How does a protein grip a surface where acidic side chains and exposed backbone lie among small hydrophobic patches? Polar groups that give up water need new partners, while nonpolar ones need a close fit. Here a nanobody faces that problem on a bacterial lipoyl-binding domain-containing protein.

Target sequence: MGKYEFRLPDIGEGVTEGEIVSWLVSPGDVVVEDQPMVEVMTDKATVTITSPRSGRIVETRGKVGGVVPVHSVLVVFDLDDRPAASPARRRAH

Starting nanobody: QVQLQESGGGLVQAGGSLRLSCAKSGRSSGFYAMGWFRQAPGKEREFVAAISYSGVFTNYADSVKGRFTILRDKGMNTAYLQMNSLEPEDTAVYYCAASRRRIEDPSTVDFWGQGTQVTVSS

Predicted starting complex, target first:
Amino acid sequence: MGKYEFRLPDIGEGVTEGEIVSWLVSPGDVVVEDQPMVEVMTDKATVTITSPRSGRIVETRGKVGGVVPVHSVLVVFDLDDRPAASPARRRAH
Amino acid sequence: QVQLQESGGGLVQAGGSLRLSCAKSGRSSGFYAMGWFRQAPGKEREFVAAISYSGVFTNYADSVKGRFTILRDKGMNTAYLQMNSLEPEDTAVYYCAASRRRIEDPSTVDFWGQGTQVTVSS
């Protein structure tokens, strides 16, 4: 539909929550598939969570230093299927 | 910058207990994990214990599990290492560490303390 809720995935070995270390994206950003979005610390590692698809970020949830459960919403995307128009694609001579 | 000051070291008999403290100060509102490393004479600095900023995540070296407990206060500026059932092999200089990431080896540490001596006698 128009919006997609991306949730903190199962990141291994019984991990049930993660602590947000840093955000690498902000609301309003356009991201591509596999682009790093947030670093999360667990009892096993600090892992980078990447975008599962292209889209525009509407909202990020959770603050740096906060703990978020696995499967909680981290990022809300706007799933605009139309390619974003680039200024460089405008007609010029 | 972040400054770390350890206290609570000293001499204790085998089987005894000590509590180390580390106070974080300086201009910083950062969200730091805190931890402890130790270095015995003639050995490399080794990981002991770490606690995340939130306090939710802790990790310990196998050699201290069940004997040592890392804690931090709600103000988030002080970490403690409760050391129980101390053995002569625990004798070392203990260093406080802070990092924005998970602490697991010296390369993950952003800031070090100056160290406090712990000596465990037989």

All structures and binding outcomes below come from computation, and none has been measured. Residues are numbered sequentially along each chain, not by an antibody scheme. Every replacement is in the nanobody, and target residues are labelled as such.

### Step 1: S52A, Y53R and T58S

In CDR2 of the starting design, S52 hydrogen-bonds to target E19, Y53 rests against target G65, and T58 has no steady contact. The triple replacement ranks higher and becomes the current lead.

The pose shifts. A52 grazes target E19 and M41, R53 covers target V64 and G65, and the S58 backbone hydrogen-bonds to target D43. F57 trades target D43 for M41 and V67, and N59 bonds to the backbone of target T42, while F31 loses target V64 and V56 loses target V67. The new seating may explain the gain, but no single replacement can be credited.

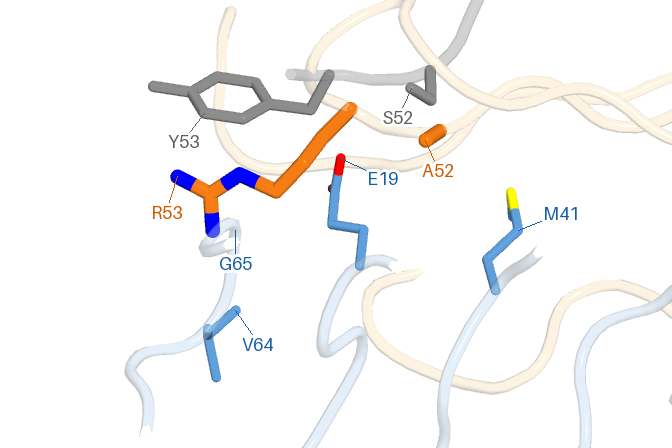
Y53R and S52A near target E19, M41, V64 and G65, with old side chains gray, new ones orange and target residues blue. Only one of the repeated predictions is pictured each time, with dashes for its possible hydrogen bonds; the text follows the consensus of the predictions, so the two can differ.

### Step 2: R101M, R102F and E104A

In CDR3, R101 lies against target L24 and forms a salt bridge with target E39. R102 touches and hydrogen-bonds to target E39 and T46, and E104 also bonds to target T46.

This variant ranks far lower and is dropped. It has no reliable pose; losing several polar interactions at once is a plausible cause.

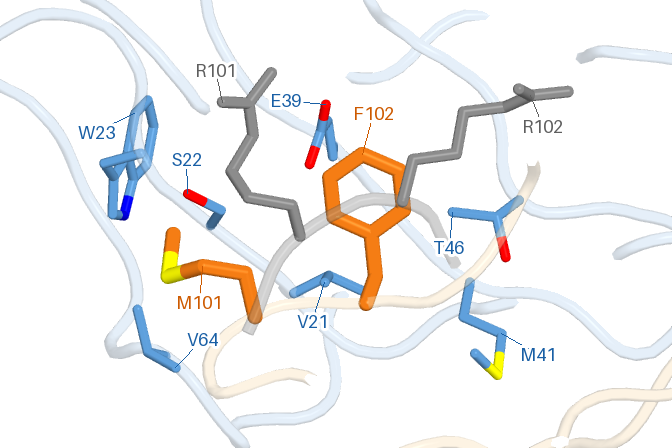
R102F and R101M, overlaid on the earlier pose, near target E39, M41 and T46.

### Step 3: R101L

Now only R101, the partner of target L24 and E39, changes. Leucine ranks far worse, so arginine stays. The model cannot place the variant with confidence. Leucine offers nonpolar surface but no charge, which suggests that the salt bridge matters.

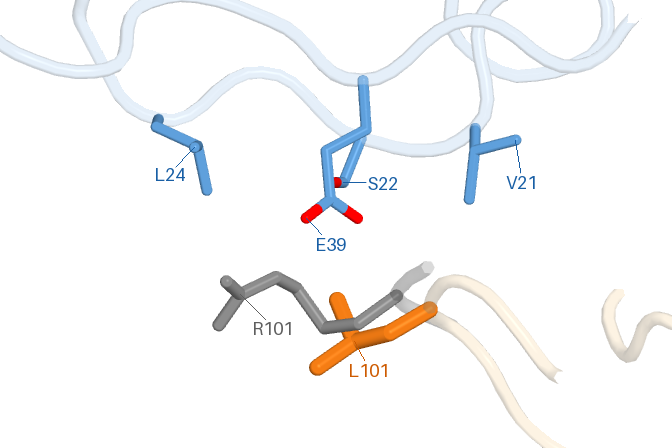
R101L beside target V21, S22, L24 and E39.

### Step 4: R102N

R102 lies along target E39 and T46, bonding to the former through its own backbone. Asparagine is expected to reduce affinity sharply, and the current lead stands. No dependable pose emerges. Although polar, asparagine probably lacks the reach or charge needed here.

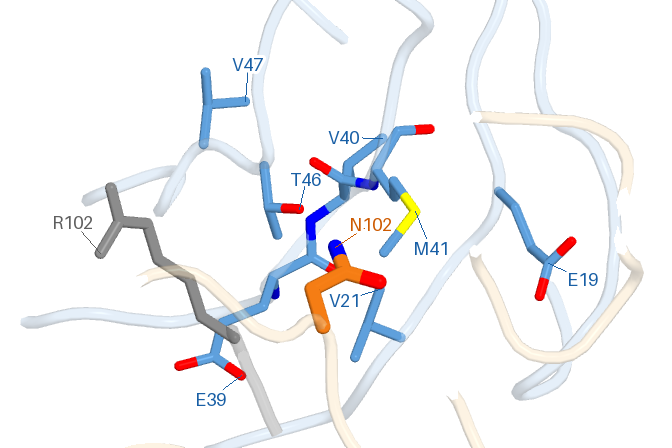
R102N, overlaid on the earlier pose, near target E39, M41 and T46.

### Step 5: F57Y

The CDR2 ring of F57 nestles among target E17, G18, E19, M41, T42 and V67. Tyrosine ranks far lower and is discarded. Its placement is uncertain, but the added hydroxyl may find neither room nor a hydrogen-bond partner.

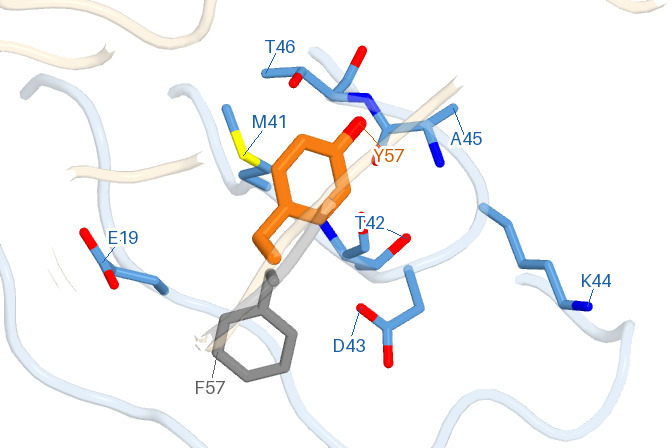
F57Y, overlaid on the earlier pose, near target E19, M41 and T42.

### Step 6: V56K and S107G

V56 in CDR2 only brushes target D43, and S107 in CDR3 makes no lasting contact. Together the replacements rank better, and both join the current lead.

K56 lightly touches target D43 and V67, while G107 still has no steady partner. These contacts do not explain the gain, though a positive charge near an acidic surface or altered loop flexibility might contribute.

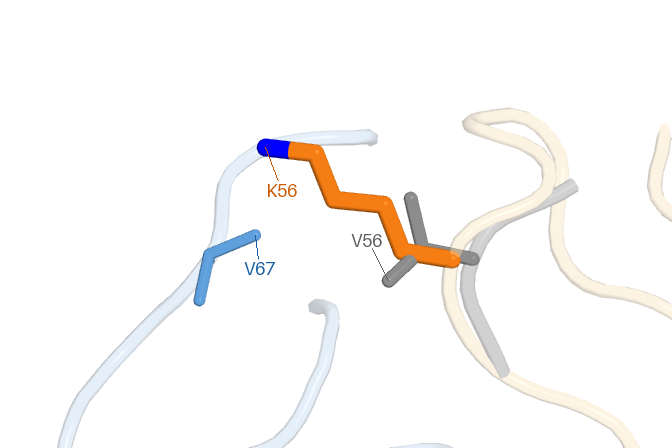
V56K beside target V67.

### Step 7: R102T

In the current lead, R102 still rests on target E39 and T46. With threonine, the design ranks far worse and is set aside. No trustworthy pose results, and a short, branched, neutral side chain seems a poor substitute for a long cation.

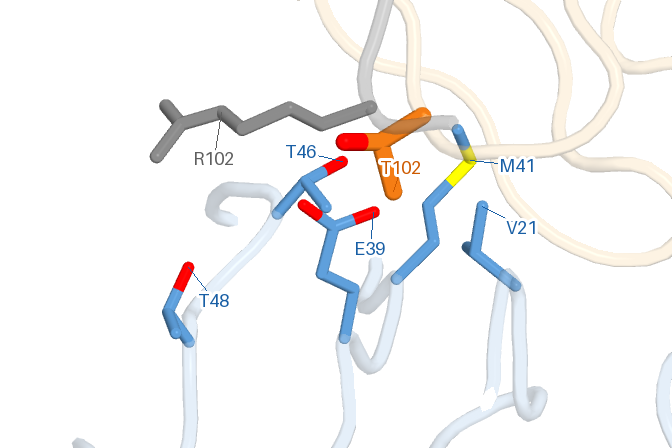
R102T, overlaid on the earlier pose, near target E39, T46 and T48.

### Step 8: F57L, S58E and E104R

F57 sits in the patch around target M41, the S58 backbone bonds to target D43, and E104 bonds to both side chain and backbone of target T46.

The combination ranks far lower and is not kept. Its pose is unresolved. Losing the ring, putting an acid near target D43 or reversing the charge at 104 could each be responsible.

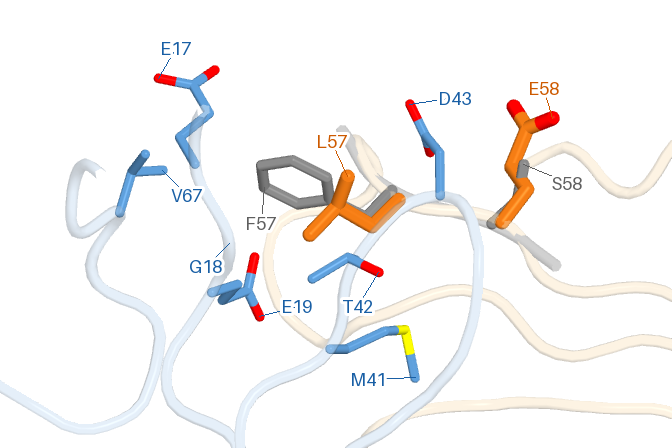
F57L and S58E, overlaid on the earlier pose, near target E19, M41 and D43.

### Step 9: I51P

I51 in CDR2 makes only glancing contact with target M41. Proline is expected to reduce affinity greatly, so isoleucine remains. The variant has no convincing pose. So faint a contact hardly explains this; proline, which restricts the backbone and lacks an amide hydrogen, may distort CDR2.

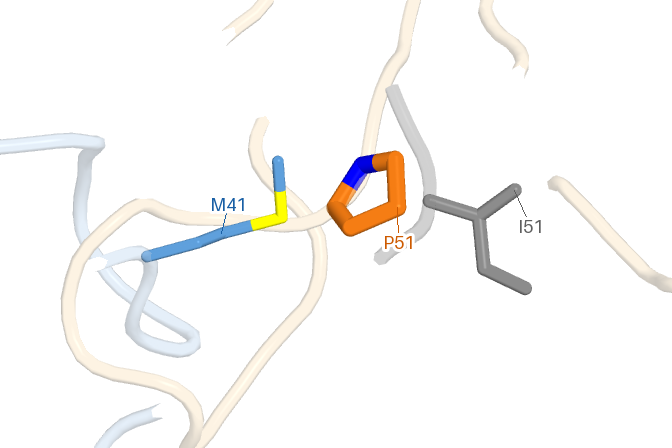
I51P, overlaid on the earlier pose, near target M41.

### Step 10: R102K

This replacement again concerns the arginine lying against target E39 and T46. Lysine ranks higher and is carried forward.

K102 keeps that packing and the backbone bond to target E39, and it also bonds to the backbone of target T46. Taken with asparagine and threonine, this suggests a preference for a long, positive side chain, with the slimmer lysine perhaps fitting more easily.

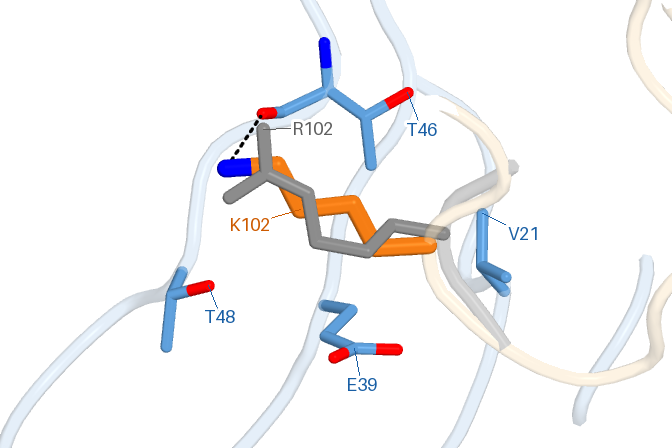
R102K beside target V21, E39, T46 and T48.

### Step 11: R53H

R53 covers target V64 and G65 while its backbone bonds to target E19. Histidine is expected to enhance affinity and enters the current lead.

H53 retains only the backbone bond. F31 regains target V64, and K102 stops packing against target E39. A more compact residue may leave room for F31, but the contacts do not clearly account for the improvement.

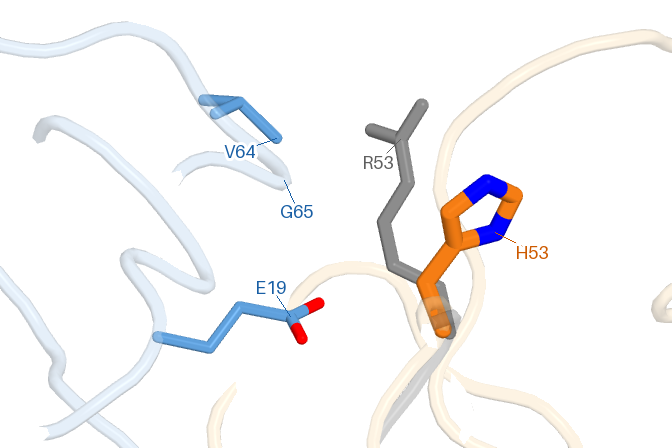
R53H beside target E19, V64 and G65.

### Step 12: S58T and R101N

S58 bonds through its backbone to target D43, and R101 engages target L24 and E39. The pair ranks far worse, leaving the current lead unchanged.

T58 keeps its bond, but N101 merely skims target V21, S22 and E39. A52 gains packing with target M41 as F57 loses it, and the bonds from H53 to target E19 and N59 to target T42 disappear. Given R101L, the missing salt bridge is the likelier cause, although T58 is not tested alone.

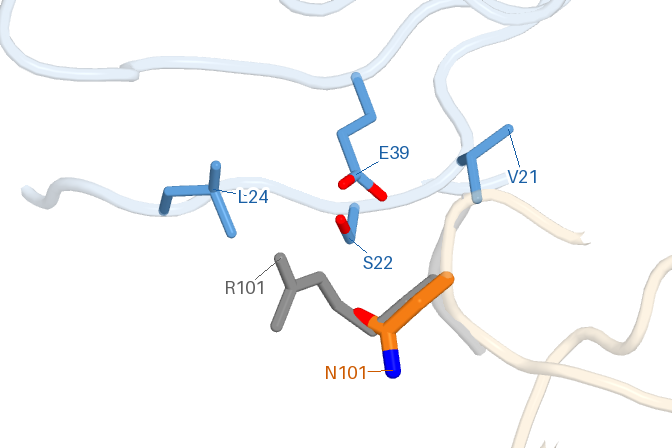
R101N beside target V21, S22, L24 and E39.

### Step 13: F31L

In CDR1, F31 leans on target V64 and G65. Leucine ranks about the same, and the current lead keeps phenylalanine. L31 still contacts target V64, so a smaller hydrophobic group appears sufficient.

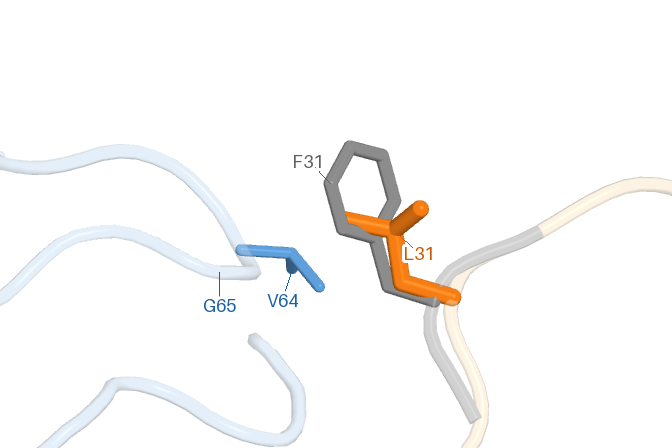
F31L beside target V64 and G65.

### Step 14: N59D

N59 in CDR2 bonds to the backbone of target T42 and touches target K44 and A45. Aspartate ranks far lower and is rejected. No pose is well supported. Despite its similar size, aspartate lacks the amide that probably donates this hydrogen bond, and it adds charge near target D43.

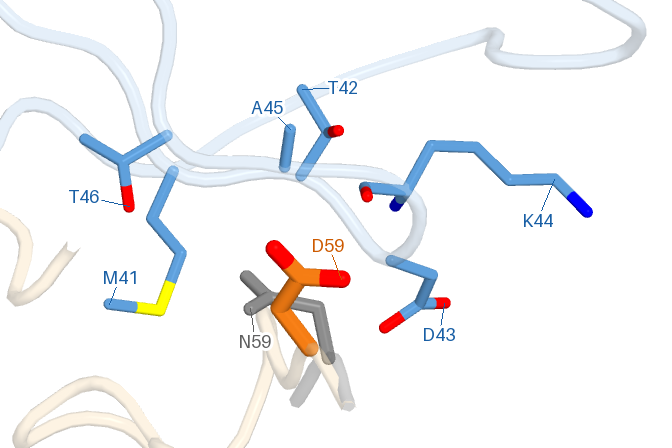
N59D, overlaid on the earlier pose, near target T42, D43, K44 and A45.

### Step 15: F57L and S58L

F57 spans the patch between target E17, M41 and V67, next to the S58 backbone bond with target D43. Two leucines rank far worse, and neither is adopted. The binding geometry is uncertain. Loss of the flat ring is a reasonable suspect, but F57L is never tested by itself.

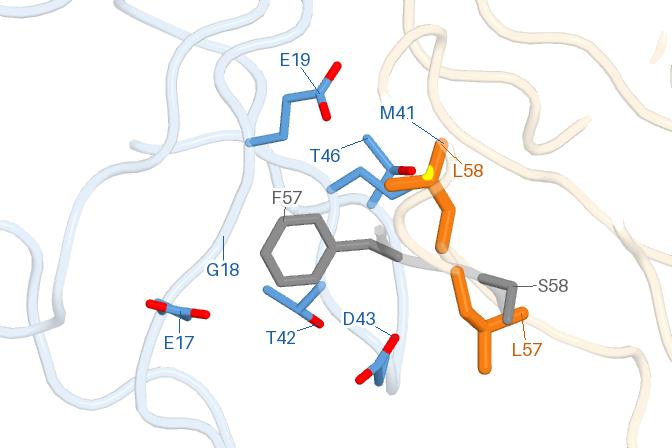
F57L and S58L, overlaid on the earlier pose, near target E19, M41 and D43.

### Step 16: S54D

S54 in CDR2 bonds to target E19 through both backbone and hydroxyl. Aspartate is expected to reduce affinity severely, so serine is retained. The model settles on no clear pose, probably because a hydrogen-bond donor gives way to a carboxylate facing another carboxylate.

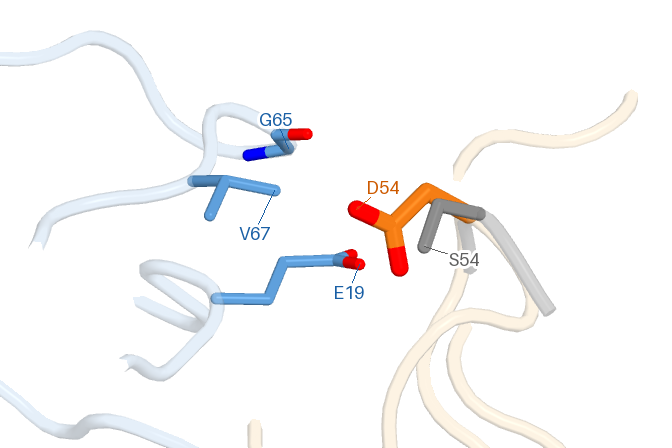
S54D, overlaid on the earlier pose, near target E19, G65 and V67.

### The resulting design

The best design is the one from step 11, carrying S52A, Y53H, V56K, T58S, R102K and S107G. It ranks far higher than the start, and its interface is predicted with confidence.

Final nanobody: QVQLQESGGGLVQAGGSLRLSCAKSGRSSGFYAMGWFRQAPGKEREFVAAIAHSGKFSNYADSVKGRFTILRDKGMNTAYLQMNSLEPEDTAVYYCAASRRKIEDPGTVDFWGQGTQVTVSS

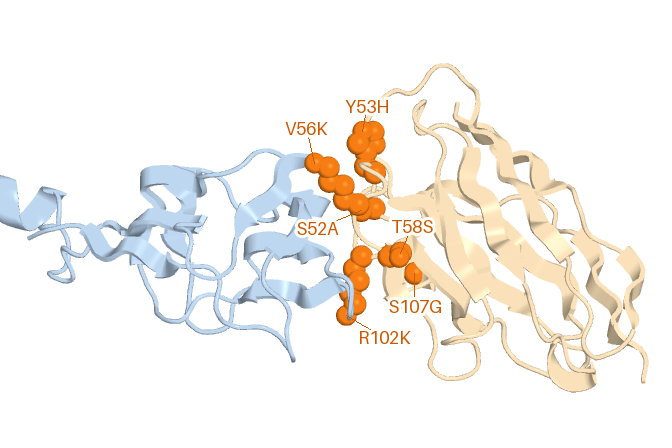
The final complex, with the target pale blue, the nanobody pale orange and side chains that differ from the start as orange spheres.

### What this target wants

In CDR2, the predictions favor phenylalanine at 57 on the patch around target M41, flanked by neutral hydrogen-bond donors: S54 for target E19 and N59 for the backbone of target T42. The backbones at 53 and 58 add bonds to target E19 and D43, with histidine preferred over arginine at 53.

In CDR3, they favor two long cations, R101 paired with target E39 and K102 along target T46. E104 also bonds to target T46, though its contribution is never isolated. Position 31 in CDR1 accepts either phenylalanine or leucine.

The predictions argue against acids at 54 or 59, neutral replacements at 101 or 102, a hydroxyl on the ring at 57, and proline at 51.